Researcher: The surface our nanobody covers has two parts, a helical face and a stretch of loop rich in lysine and proline. Both belong to a DUF3489 domain-containing protein from Rhodospirillales.

The target sequence is: MAKATKKTSTNKSAARPKPAQKAGKQPTKAHPDKKSAQVLQLLRRPQGATISELSIATTWQPHSVRGFLSGTVKKRYGLKLTGEVVDGTRHYRVPA

The starting nanobody is: EVQLVESGGGLVQAGGSLRLSCVASGITVRESRLAWYRQPPGNERDWVATIVYDIIMYADSVKGRFTVSRDNAKNTLYLQMNSLEPEDTATYYCWDEIRKIWGQGTLVTVSS

Here is the predicted structure of the unmutated complex.
């Protein structure tokens, strides 16, 4: 008896794929952390970037982003960092 | 609740092209730091590309051959792979770096 015995595949109310979604480990050969370059690239856009955008881009907390802008971008890199309020939100820029 | 589902893998001849998809749910691809990784047989997962906002970055080994894009209306991330080589054979994974979630992977085999 090929007990197909449990062909339970017939109950389908909402077809959900069976992905192997799990909270996973960080990759062991992860992309080198070049978040400083990514921050600069966003800052060099014509519209610049907000703290929220930089926080999402880097996965850093907002005050870590602010510390990076003041301590690394302005002081260590010596770049001209400007800020302009657009629609109530500060946009930071570095000239190209 | 957050899910990433890859598809589009298969067998392809060297020099050929293939497009992978990563359909996301529980997140918005436009507001996420997402990446493609690949795991060659018997090896660790290697970074391929990352996208966040207007930033797209590629590993040197795929630059010029692979292109990442998004379709925000379908909440889907794509990887267009051209000029495929046997060294591109791997299981390709979508990764959400903020939430630390992998997709299940899709196998790409490039034959010589």
């Amino acid at each position: 008896m090929a007990k197909a015995t449990k062909k339970t595949s017939t109950n389908k109310s909402a077809a959900r794929p069976k992905p192997a979604q799990k909270a996973g480990k960080q990759p062991t050969k992860a992309h080198p952390d070049k978040k400083s370059a990514q921050v600069l690239q966003l800052l060099r856009r014509p519209q610049g970037a907000t703290i929220s955008e930089l926080s999402i881009a880097t996965t850093w907390q907002p005050h870590s982003v602010r510390g990076f802008l003041s301590g690394t971008v302005k002081k260590r890199y010596g770049l001209k960092l400007t800020g302009e309020v657009v629609d109530g939100t500060r946009h930071y820029r570095v000239p190209a | 609740e957050v899910q990433l589902v890859e598809s589009g893998g298969g067998l392809v001849q060297a020099g050929g092209s293939l497009r992978l998809s990563c359909v996301a749910s529980g997140i918005t691809v436009r507001e996420s730091r997402l990446a493609w990784y690949r795991q060659p047989p018997g090896n660790e997962r290697d970074w391929v590309a990352t996208i966040v906002y207007d930033i797209i970055m590629y590993a040197d080994s795929v630059k010029g051959r692979f292109t990442v894009s998004r379709d925000n209306a379908k909440n889907t991330l794509y990887l267009q792979m051209n000029s495929l080589e046997p060294e591109d054979t791997a299981t390709y994974y979508c990764w959400d770096e903020i939430r630390k979630i992998w997709g299940q992977g899709t196998l790409v085999t490039v034959s010589s």

How do they meet?

Modeller: Structures and outcomes alike are computed here, so each verdict rests on a predicted interface and not an assay. Numbering runs sequentially along each chain, without an antibody scheme.

The binder's CDR2 lies against the target's helices, around Q38, Q41, L42, E53, I56 and A57, and reaches the nearby R45. Binder R33, in CDR1, also meets this face. Framework and CDR3 aromatics cover the target's loop at Q26, P27 and H31.

Researcher: The first candidate has R to G at position 33 and I to W at position 101. Where does it land relative to the starting design?

Modeller: Far below it in predicted binding. Binder R33 hydrogen-bonds to target Q38 and the backbone of A57, while I101 in CDR3 only grazes target Q21. Glycine has no side chain to make those bonds, and tryptophan adds considerable bulk. The candidate cannot be placed reliably on the target, so its new contacts are unknown and either mutation could be responsible.

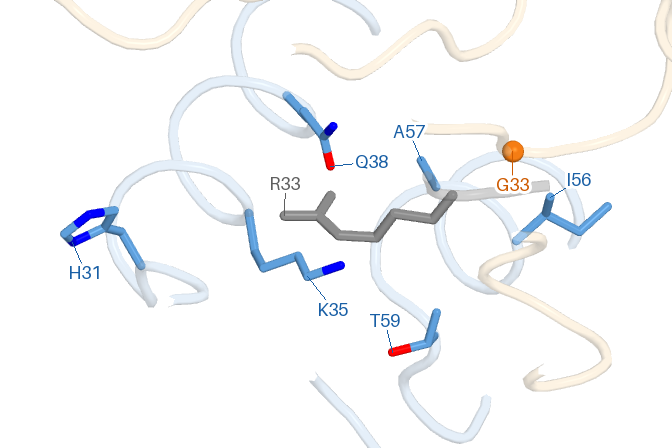
R to G at position 33, with the old side chain in gray, the new residue in orange and target residues, including Q38 and A57, in blue. Throughout, dashed lines are the polar contacts of just the one model drawn; the text goes by what most predictions agree on, which may be fewer bonds.

Researcher: How would you characterise the impact of E to L at position 97, with K to R at position 100, on the bound state?

Modeller: It is predicted to be greatly destabilised. In CDR3, E97 forms a salt bridge with target K35, and K100 brushes target K22, A23 and Q26. Arginine preserves its position's charge, whereas leucine cannot form a salt bridge. That loss may matter, but no dependable arrangement emerges to check it against.

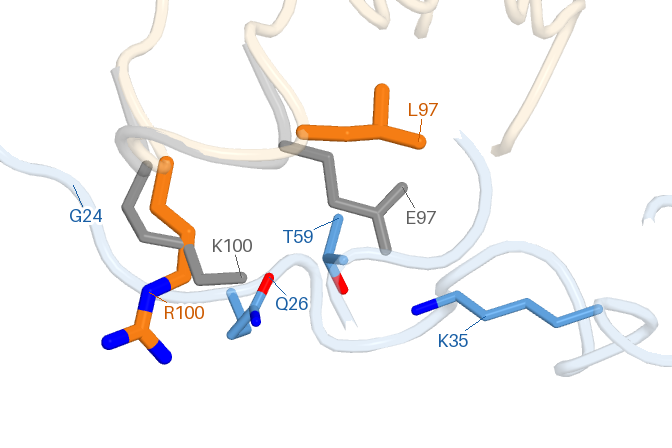
E to L at position 97 and K to R at position 100, laid onto the starting pose near target Q26 and K35.

Researcher: How does W to A at position 95, with E to T at position 97, look for binding?

Modeller: Poor; predicted binding deteriorates sharply. Binder W95 rests against target Q26 and P27, and a broad aromatic ring generally suits proline's nonpolar surface. Alanine removes that ring, while threonine removes the charge paired with target K35. Either loss could explain why the candidate has no clear placement.

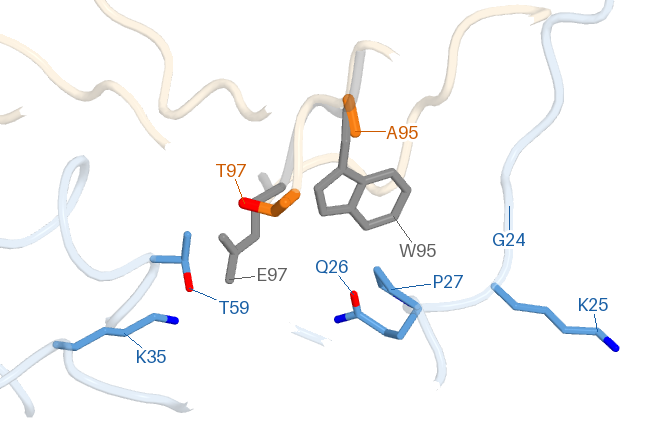
W to A at position 95 and E to T at position 97, laid onto the starting pose near target Q26, P27 and K35.

Researcher: Would D to L at position 54, with K to N at position 100, be worth keeping?

Modeller: No, predicted binding declines steeply. Binder D54 lies against target R45, forms a salt bridge with it and hydrogen-bonds to Q47. Leucine can supply neither polar interaction. Asparagine also removes a charge beside the target's loop, and with the complex so uncertain, I cannot separate the two effects.

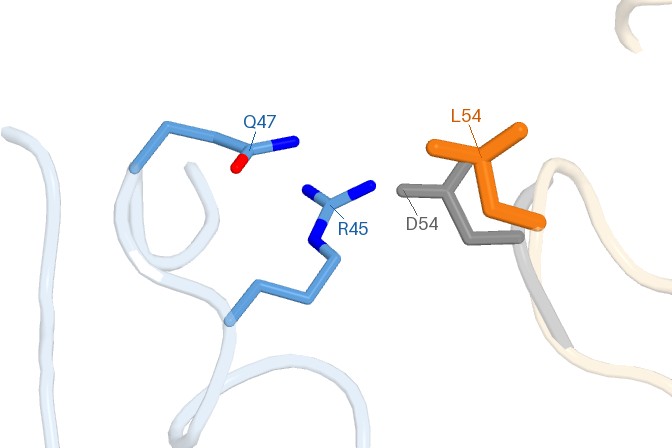
D to L at position 54, laid onto the starting pose beside target R45 and Q47.

Researcher: Does Y to P at position 53, with I to K at position 101, strengthen or weaken the complex?

Modeller: It weakens the modelled complex severely, leaving no trustworthy geometry. Binder Y53 leans on target E53 and I56. Proline takes away that aromatic surface and restricts the backbone, which might distort CDR2. The lysine replaces a marginal contact with target Q21 and adds positive charge near an already basic loop, so it may contribute too.

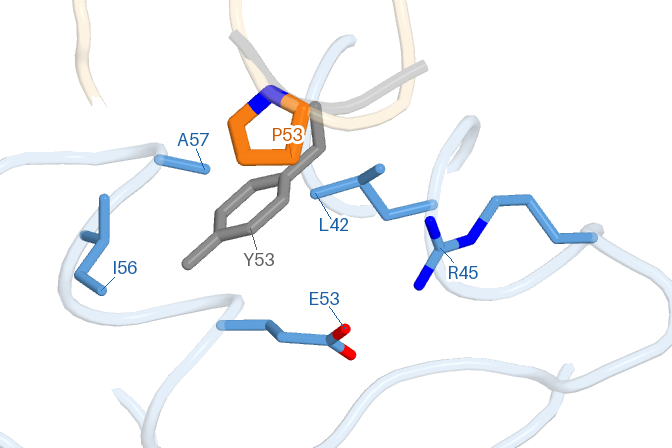
Y to P at position 53, laid onto the starting pose near target L42, E53 and I56.

Researcher: Would I to N at position 55, with I to Y at position 98, tighten or loosen the grip?

Modeller: Loosen it greatly, by prediction. Binder I55 nestles among target Q38, Q41 and L42, while I98 skims target I56 and T59. Polar asparagine may fit poorly against the leucine, and tyrosine may be too large for its spot. Both are inferences, since the new contacts cannot be established.

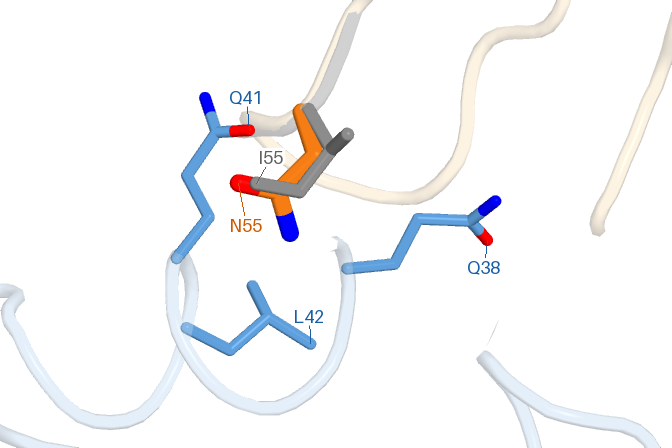
I to N at position 55, laid onto the starting pose against target Q38, Q41 and L42.

Researcher: Where does R to L at position 33, with I to Q at position 101, land?

Modeller: Far below the starting design in predicted binding, so that design remains the current lead. Leucine cannot make arginine's hydrogen bonds to target Q38 and A57, and glutamine alters the faint contact with target Q21. Again there is no credible placement. Position 33 may need a hydrogen-bond donor, though both candidates suggesting this also change position 101.

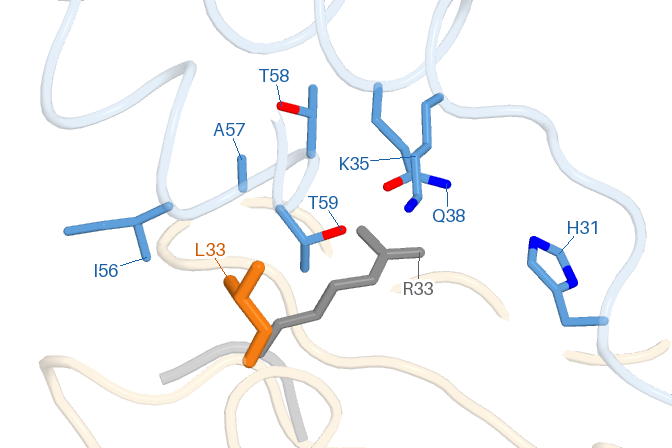
R to L at position 33, laid onto the starting pose near target K35, Q38 and A57.

Researcher: What does R to K at position 33, alone, do to the bound state?

Modeller: It is predicted to be stabilised, and this candidate becomes the current lead. Arginine sits near the like charge of target K35. Lysine keeps the hydrogen bonds to target Q38 and the A57 backbone, sheds that close approach and gains a salt bridge with target D33. The shorter side chain seems to put the same charge in a more favourable place.

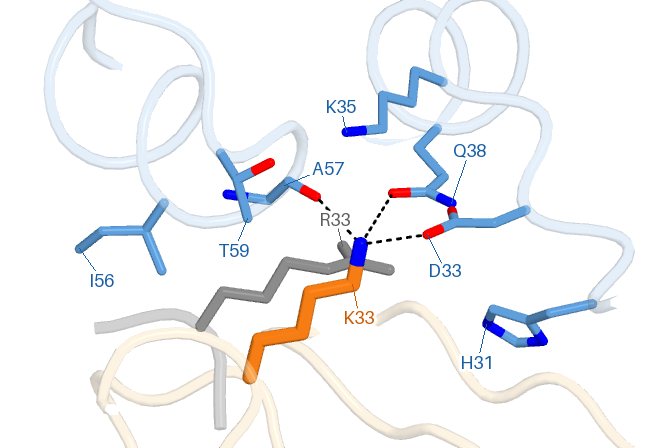
R to K at position 33, among target D33, K35, Q38 and A57.

Researcher: On that lead, how does E to Y at position 97, with K to E at position 100, look?

Modeller: Poor; expected binding falls a long way. In the current lead, binder E97 only lightly meets target Q26 and T59, while K100 hydrogen-bonds to Q26. Glutamate cannot donate that bond, and tyrosine could crowd its neighbours. The predicted complex is too uncertain to confirm either idea.

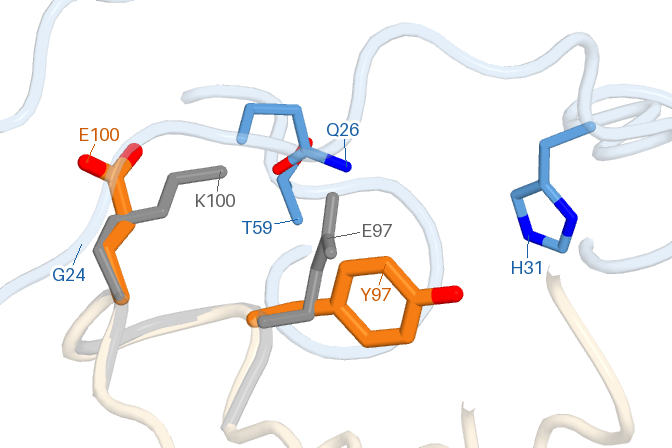
E to Y at position 97 and K to E at position 100, laid onto the lead's pose near target Q26 and T59.

Researcher: If I to V at position 55 were adopted, would it be worth keeping?

Modeller: Not especially; predicted binding barely changes, and the lead keeps isoleucine. Valine is one carbon smaller but still meets target Q38, Q41 and L42. The binder shifts, and its Y53 loses contact with target L42. The site appears to tolerate a smaller branched hydrophobic residue.

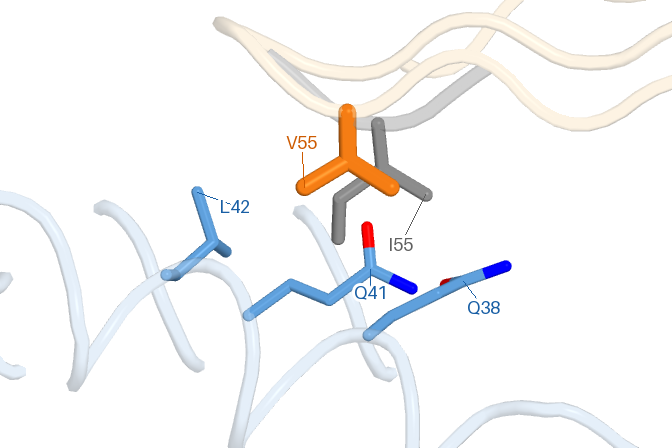
I to V at position 55, against target Q38, Q41 and L42.

Researcher: Does K to V at position 33, with Y to R at position 53, strengthen or weaken the complex?

Modeller: It weakens it drastically in the prediction, with no settled binding position. Valine cannot reproduce lysine's bonds to target D33, Q38 and A57. Arginine replaces a ring lying on target L42, E53 and I56, and might bring its charge near target R45. Either mutation could account for the drop.

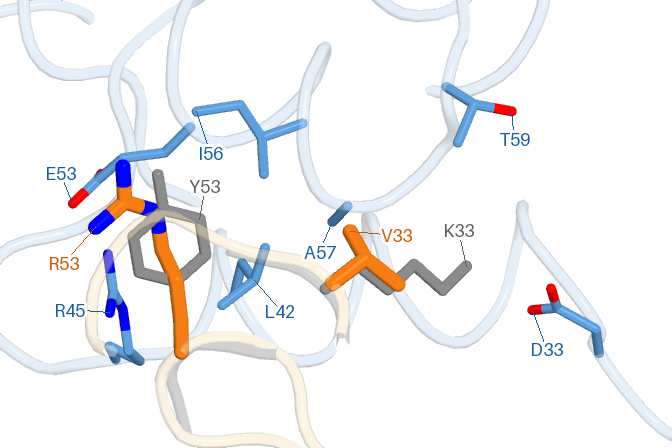
K to V at position 33 and Y to R at position 53, laid onto the lead's pose near target D33, L42, R45 and I56.

Researcher: Would Y to N at position 53, with W to V at position 95, tighten or loosen the grip?

Modeller: It is expected to loosen it a great deal. Two binder aromatics go at once, one facing target L42, E53 and I56, the other target Q26 and P27. Smaller residues presumably cover less of both patches, although their actual positions remain unresolved.

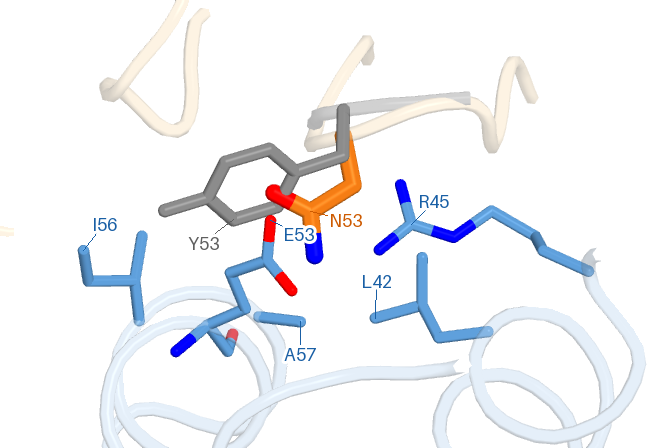
Y to N at position 53, laid onto the lead's pose near target L42, E53 and I56.

Researcher: Where does Y to T at position 53, by itself, land relative to the current lead?

Modeller: Far below it in computed binding. Here one mutation is enough to leave the binder without a convincing placement. Threonine retains a hydroxyl but lacks the ring's reach across target L42, E53 and I56, which suggests that the ring is what counts.

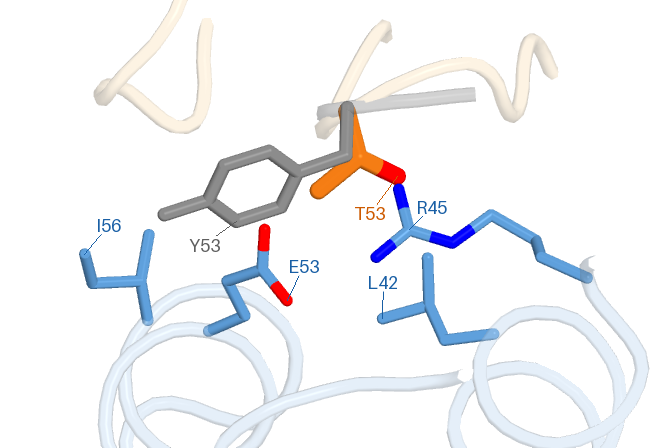
Y to T at position 53, laid onto the lead's pose beside target L42, R45, E53 and I56.

Researcher: How does Y to F at position 53, with D to E at position 54, affect the bound state?

Modeller: The modelled bound state is stabilised, and both mutations join K33 in the current lead. Phenylalanine covers target L42, E53 and I56 as tyrosine does, so the hydroxyl appears dispensable. Glutamate, one carbon longer than aspartate, keeps the packing and salt bridge with target R45. These unchanged partners do not explain the gain, and neither mutation can take the credit alone.

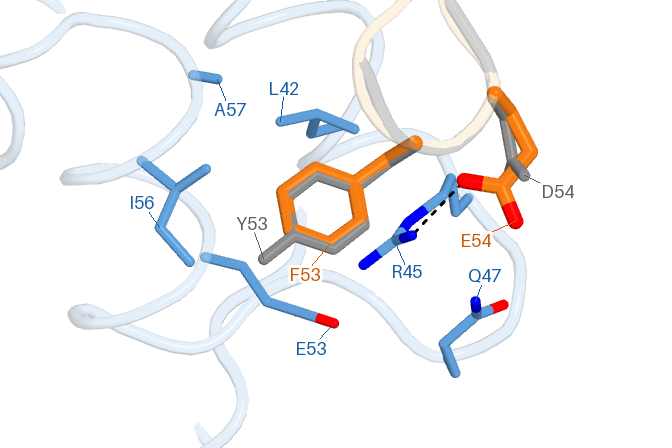
Y to F at position 53 and D to E at position 54, with the old binder laid onto the new pose near target L42, R45, E53 and I56.

Researcher: How does I to L at position 55, with M to R at position 57, look for binding?

Modeller: Unremarkable, with predicted binding about the same, so neither is carried forward. Leucine retains the contacts with target Q38, Q41 and L42, but arginine only brushes Q38, where methionine sits snugly. As the binder shifts, its W95 gains contact with target G24, and its K100 forms a backbone-to-backbone hydrogen bond with that glycine. The gains and the loss may cancel.

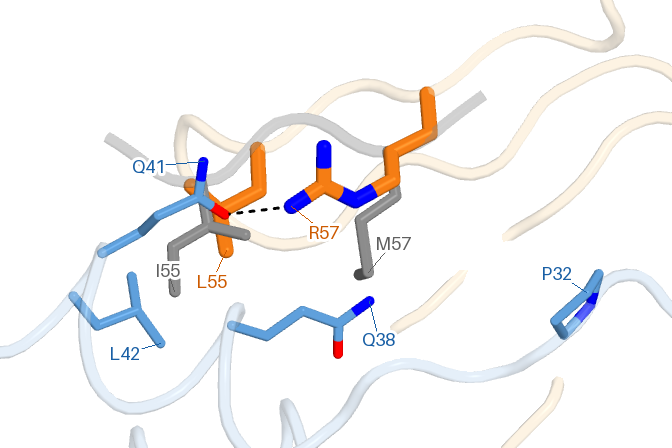
I to L at position 55 and M to R at position 57, near target P32, Q38, Q41 and L42.

Researcher: Would S to T at position 32, with I to V at position 98, be worth keeping?

Modeller: Yes, predicted binding improves, and both enter the current lead. Threonine adds a methyl group but, like serine, only grazes target I56. Valine rests against that same residue, as isoleucine does in the preceding lead. Elsewhere, binder K100 gains the backbone hydrogen bond with target G24. That may help, though it also appears in the previous candidate without a net gain, and the two mutations' effects cannot be separated.

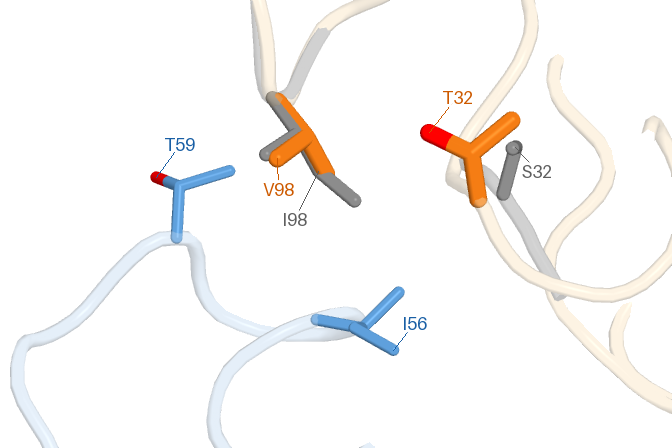
S to T at position 32 and I to V at position 98, with the old binder laid onto the new pose beside target I56 and T59.

Researcher: Which design is best overall?

Modeller: This last one, carrying T32, K33, F53, E54 and V98. Its predicted binding is far better than the starting design's, with moderate confidence in the interface.

Its sequence is: EVQLVESGGGLVQAGGSLRLSCVASGITVRETKLAWYRQPPGNERDWVATIVFEIIMYADSVKGRFTVSRDNAKNTLYLQMNSLEPEDTATYYCWDEVRKIWGQGTLVTVSS

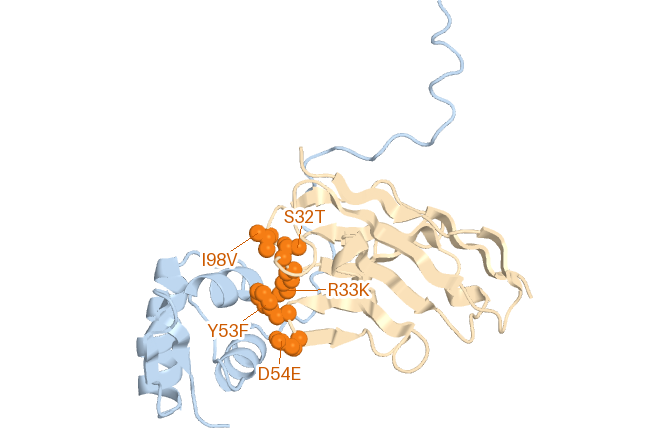
The whole final complex, with the target in pale blue, the binder in pale orange and side chains that differ from the start as orange spheres.

Researcher: So what does this target want from a binder?

Modeller: Around the helices, the predictions favour lysine at binder position 33, linking target D33, Q38 and A57, and an aromatic ring at 53 over target L42, E53 and I56. They also favour an acid at 54 for target R45, a branched hydrophobic residue at 55 for target Q38, Q41 and L42, and the pairing of T32 and V98 beside target I56.

Along the loop, the best design keeps binder Y37, W95 and W102 around target P27, and W47 against target H31, though of these only W95 is varied. Binder K100 hydrogen-bonds to target G24 and Q26.

The clearest thing to avoid is losing the ring at 53. With less certainty, because the mutations come in pairs, the predictions also discourage removing the charge at 33, 54 or 97, making 55 polar, or shrinking W95. Every predicted gain comes from conservative changes that keep a side chain's character while adjusting its size or shape.